The target is a DUF4783 domain-containing protein from Cytophagia. Its site is mostly helical, with a few strand residues, and mixes charged and hydrophobic side chains. The binder is a 118-residue nanobody, numbered sequentially rather than by an antibody scheme. All structures and binding outcomes here are computed, not measured.

Target sequence: MKTYLKYTVLVLTLFLSLSAFAQKKEDDNVIIVKVEESLKASSSKELIKYLHSKVEIKLDGERKEYSSNQAEIMLKQFFQQYPSTGFEFNHDGTSTAGGIIYAIGTYASSSGNHRVVIRAKKFSNVFKVYRLEFTKER

Starting binder, the initial running best: ELQLVESGGGLVQAGGSLTVSCAASGRTSFISTMGWSRQAPGKERELVAVISSTGSTRYADTVKGRFTISRDNAKNTLYLQMNSLKPEDTAMYYCAANLGFSTSFAYWGQGTQVTVSG

## Step 1: Ser52Phe

The Ser52Phe variant is predicted to bind far more weakly than the running best. In CDR2, Ser52 hydrogen-bonds to and rests against target Glu37. Phenylalanine lacks the hydroxyl and probably crowds this spot, though the variant cannot be placed reliably.

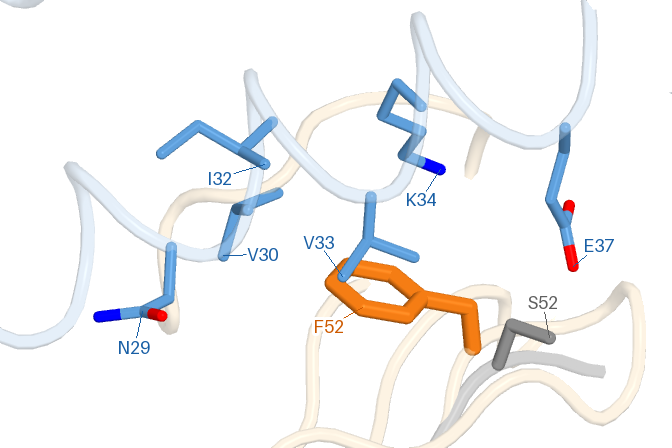
Ser52Phe overlaid on the earlier pose, with the old side chain gray, the new one orange, and target residues including Val33, Lys34 and Glu37 blue. Throughout, dashed lines are the polar contacts of just the one model drawn; the discussion ignores those that don't recur across predictions.

## Step 2: Phe105Tyr

With Phe105Tyr, predicted affinity falls sharply. Phe105 in CDR3 lies against target Glu26 and Val30, and its backbone hydrogen-bonds to target Asp27. The variant's binding mode is uncertain; the added hydroxyl may lack room or a partner.

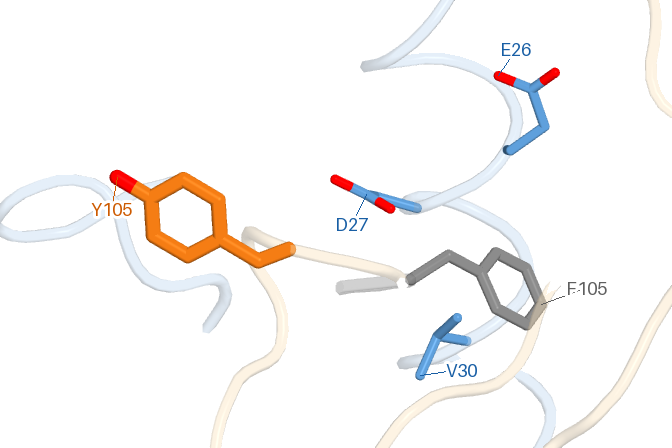
Phe105Tyr overlaid on the earlier pose beside target Glu26, Asp27 and Val30.

## Step 3: Phe105Leu

Once Phe105Leu is made, the binder is expected to grip far more loosely. No dependable complex emerges. Leucine remains hydrophobic, so the fit against target Glu26 and Val30 seems to depend on the phenyl ring's shape too.

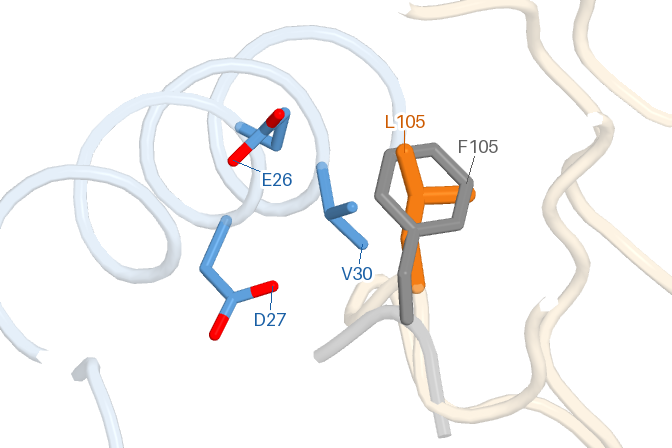
Phe105Leu overlaid on the earlier pose beside target Glu26, Asp27 and Val30.

## Step 4: Arg58Tyr

Arg58Tyr brings a steep decline in computed binding. Arg58 in CDR2 forms a salt bridge with target Asp92, hydrogen-bonds to target Asn29 and lies along target Ile32 and Val33. The new contacts are uncertain, but neutral tyrosine cannot reproduce the salt bridge.

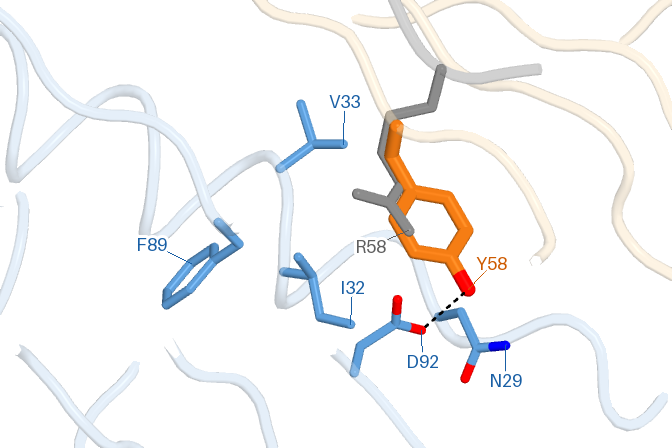
Arg58Tyr near target Asn29, Ile32, Val33 and Asp92.

## Step 5: Ser104Pro

Ser104Pro makes for a much worse predicted binder. Ser104 in CDR3 only grazes target Asp27 and Val30, and the variant has no trustworthy placement, so contacts do not explain the loss. Proline may distort the backbone beside binder Phe105.

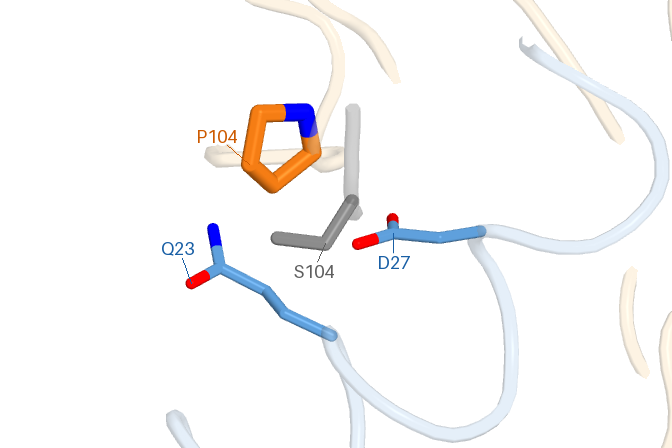
Ser104Pro near target Gln23 and Asp27.

## Step 6: Asn98Asp

Asn98Asp leaves the binder far weaker in the prediction. Asn98 in CDR3 touches target Val30 and hydrogen-bonds to target Lys34. Aspartate could in principle pair with that lysine, but no convincing complex results. Burying a charge beside the valine may cost too much.

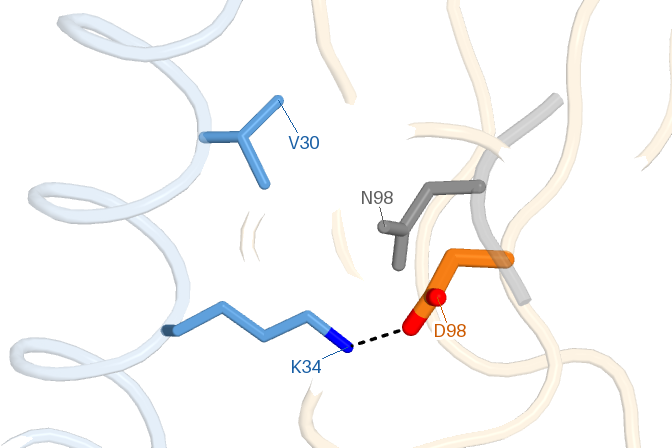
Asn98Asp near target Val30 and Lys34.

## Step 7: Phe101Tyr

The Phe101Tyr variant is predicted to bind more strongly and becomes the running best. Phe101 in CDR3 sits against target Lys49 and Tyr50. Tyrosine keeps that packing, extends it to target Glu46, and hydrogen-bonds to target Glu46 and Lys49. Its hydroxyl appears well suited to this charged patch.

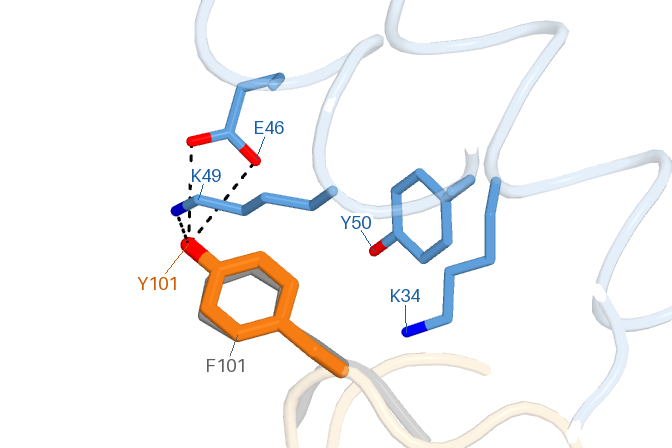
Phe101Tyr near target Glu46, Lys49 and Tyr50.

## Step 8: Ser102Ile

With Ser102Ile, predicted affinity is greatly diminished. Ser102 in CDR3 makes only glancing contact with target Val30 and Lys34, and the variant's position is unresolved. Contacts offer no explanation, although a branched side chain might alter the loop's shape.

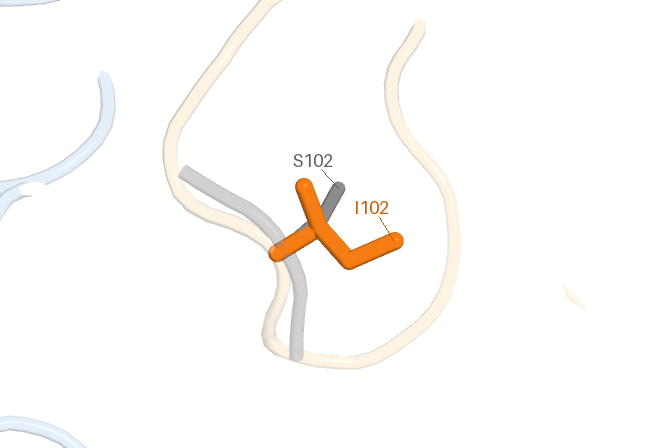
Ser102Ile, with no target residue close enough to be drawn.

## Step 9: Thr33Val

Once Thr33Val is made, the binder is expected to grip more tightly, and the substitution is kept. In CDR1, Thr33 scarcely reaches target Val33 and Lys34. Valine swaps the hydroxyl for a methyl and settles against that lysine, plausibly along its hydrocarbon stem. Binder Tyr101 loses its packing with target Tyr50 in this model.

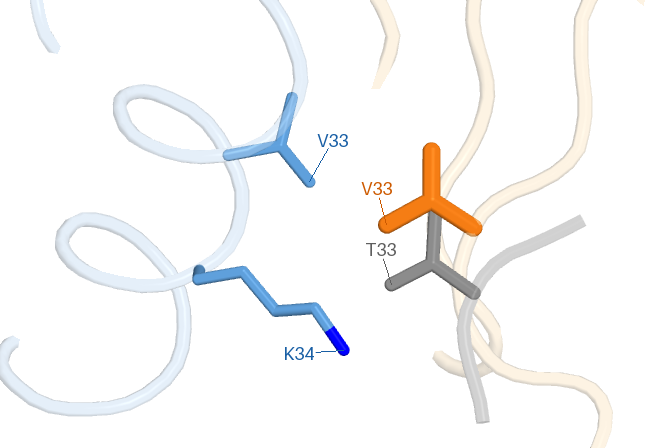
Binder Thr33Val near target Val33 and Lys34.

## Step 10: Phe105Asn

Phe105Asn brings a large decline in computed binding. In the running best, Phe105 covers target Glu26 and Val30, with backbone hydrogen bonds to target Gln23 and Asp27. The variant cannot be positioned with confidence; small, polar asparagine probably cannot replace the ring's packing.

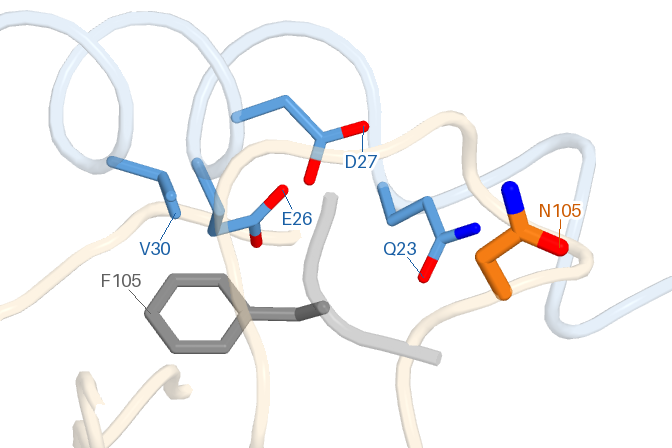
Phe105Asn overlaid on the earlier pose beside target Gln23, Glu26, Asp27 and Val30.

## Step 11: Ser52Arg

Ser52Arg makes for a far worse predicted binder. Arginine might seem able to turn serine's hydrogen bond with target Glu37 into a salt bridge, yet no reliable complex appears. Together with Ser52Phe, this suggests too little room for a large side chain.

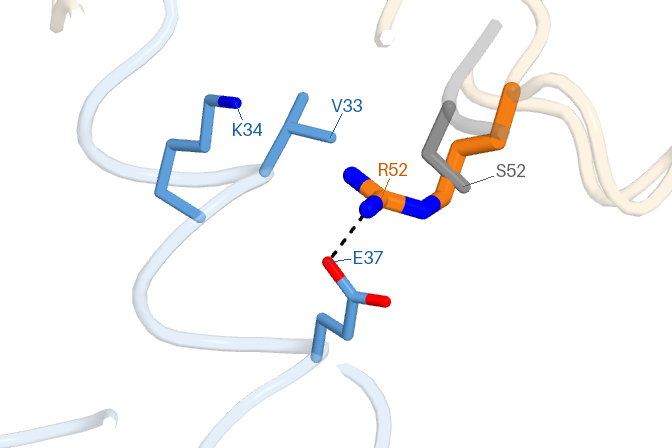
Ser52Arg near target Val33, Lys34 and Glu37.

## Step 12: Arg58His

Arg58His leaves modelled binding much weaker. Histidine touches and hydrogen-bonds to target Asp92, but loses arginine's salt bridge and its contacts with target Asn29, Ile32 and Val33. Binder Val50 and Thr103 gain packing with target Val33 and Ile31, respectively, while framework Ser37, Arg45 and Leu47 lose contacts with target Glu26. Arginine may therefore help orient the whole binder.

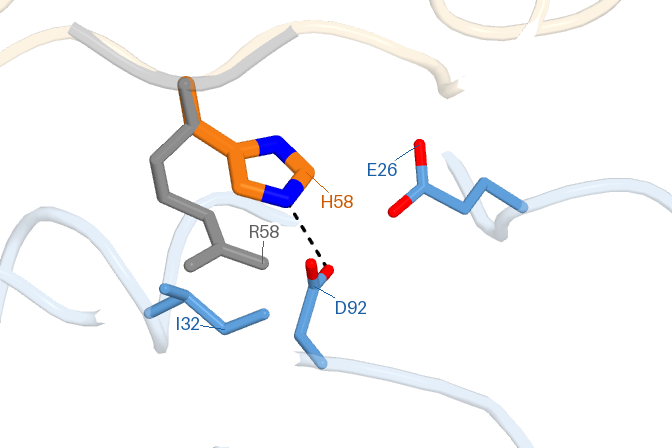
Arg58His, with the old binder overlaid on the new pose, near target Glu26, Ile32 and Asp92.

## Step 13: Ser56Ile

The Ser56Ile variant is a stronger predicted binder and is carried forward. This CDR2 position trades a hydrogen bond with target Lys40 for packing against target Val33, Glu36 and Glu37, and the added surface probably outweighs the lost bond. Binder Glu44 also gains contact with target Leu18, and packing against target Glu37 passes from binder Ser52 to Thr54.

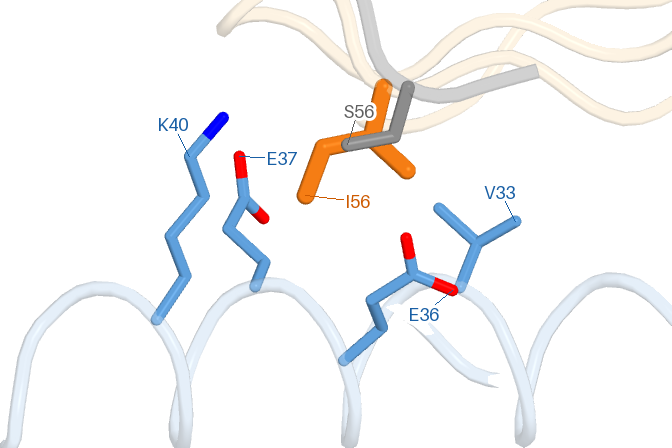
Ser56Ile near target Val33, Glu36, Glu37 and Lys40.

## Step 14: Tyr101Asp

With Tyr101Asp, predicted affinity is about the same, and the running best keeps tyrosine. Aspartate exchanges the ring's contacts with target Glu46, Lys49 and Tyr50 for packing and a salt bridge with that lysine. This may offset repulsion from nearby target Glu46 and lost framework contacts, from Glu44 to target Leu18 and Phe21 and from Arg45 to target Gln23.

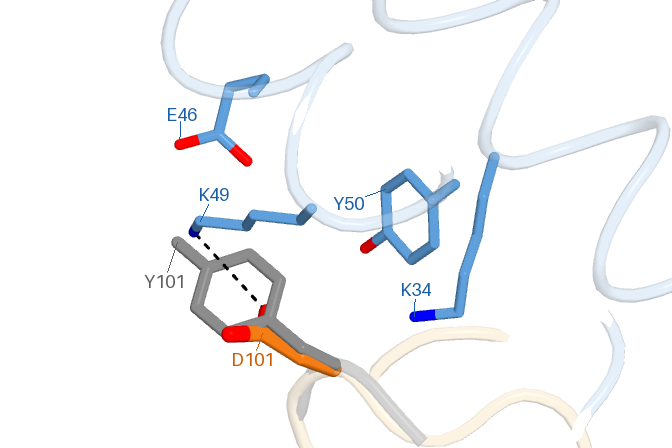
Tyr101Asp near target Glu46, Lys49 and Tyr50.

## Step 15: Ser32Arg

Once Ser32Arg is made, the expected grip is far looser. This CDR1 position gives up a hydrogen bond with target Lys34 for salt bridges with target Glu37 and Glu46. Binder Ser37 and Ser102 gain contacts with target Glu26 and Lys34, respectively, while binder Glu44 leaves target Leu18. These changes do not readily explain so large a loss; stripping water from arginine may be costly.

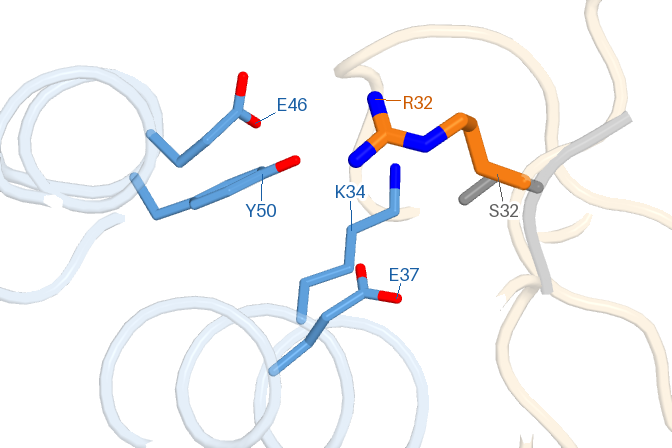
Ser32Arg near target Lys34, Glu37 and Glu46.

## Step 16: Gly100Gln

Gly100Gln brings a decline in computed binding. In CDR3, the Gly100 backbone hydrogen-bonds to target Lys34, which glutamine merely brushes. Binder Tyr101 loses its hydrogen bond to target Glu46, and binder Glu44 parts from target Leu18 and Phe21. Glycine may permit a backbone shape that glutamine disfavors.

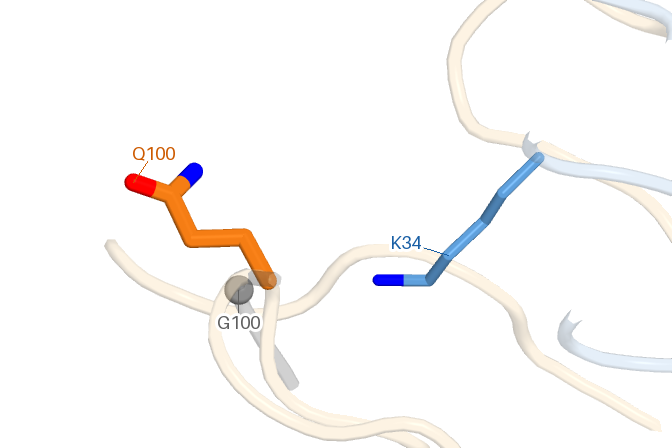
Gly100Gln near target Lys34.

## The overall best design

The best design combines Thr33Val, Ser56Ile and Phe101Tyr. It is predicted to bind far better than the start, with a confidently modelled interface.

Final sequence: ELQLVESGGGLVQAGGSLTVSCAASGRTSFISVMGWSRQAPGKERELVAVISSTGITRYADTVKGRFTISRDNAKNTLYLQMNSLKPEDTAMYYCAANLGYSTSFAYWGQGTQVTVSG

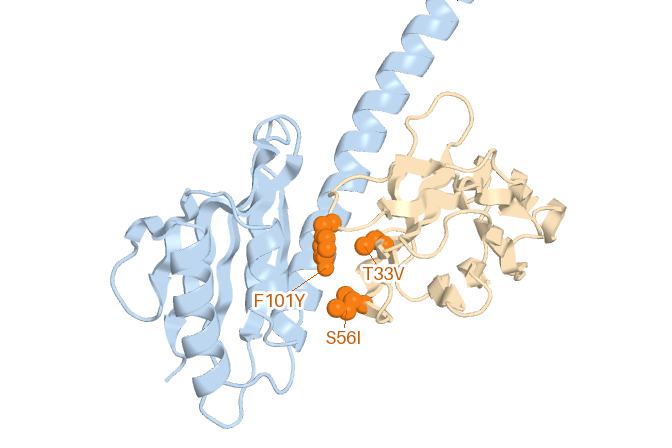
The final complex, with the target pale blue, the binder pale orange and the substituted side chains as orange spheres.

## What the predictions favor

In the model, binder Ser32, Val33, Asn98 and Gly100 surround target Lys34, while framework Ser37, Arg45, Leu47 and Trp108 engage target Glu26. Binder Thr54 meets target Glu37, and binder Thr103 meets target Tyr50 and Phe127. The framework and these two threonines are untested by substitution.

The predictions favor phenylalanine at binder position 105 against target Val30, arginine at 58 for target Asp92, small hydrogen-bonding serines at 32 and 52, neutral asparagine at 98 and glycine at 100. Branched hydrophobic side chains suit 33 and 56. Position 101 favors a polar group that reaches target Lys49, with tyrosine and aspartate about equal.

They disfavor bulk at binder positions 32 and 52, even with complementary charge, along with aspartate at 98, tyrosine or histidine at 58, and even conservative changes at 105. Isoleucine at 102 and proline at 104 are also best avoided, although the serines they replace hardly meet the target.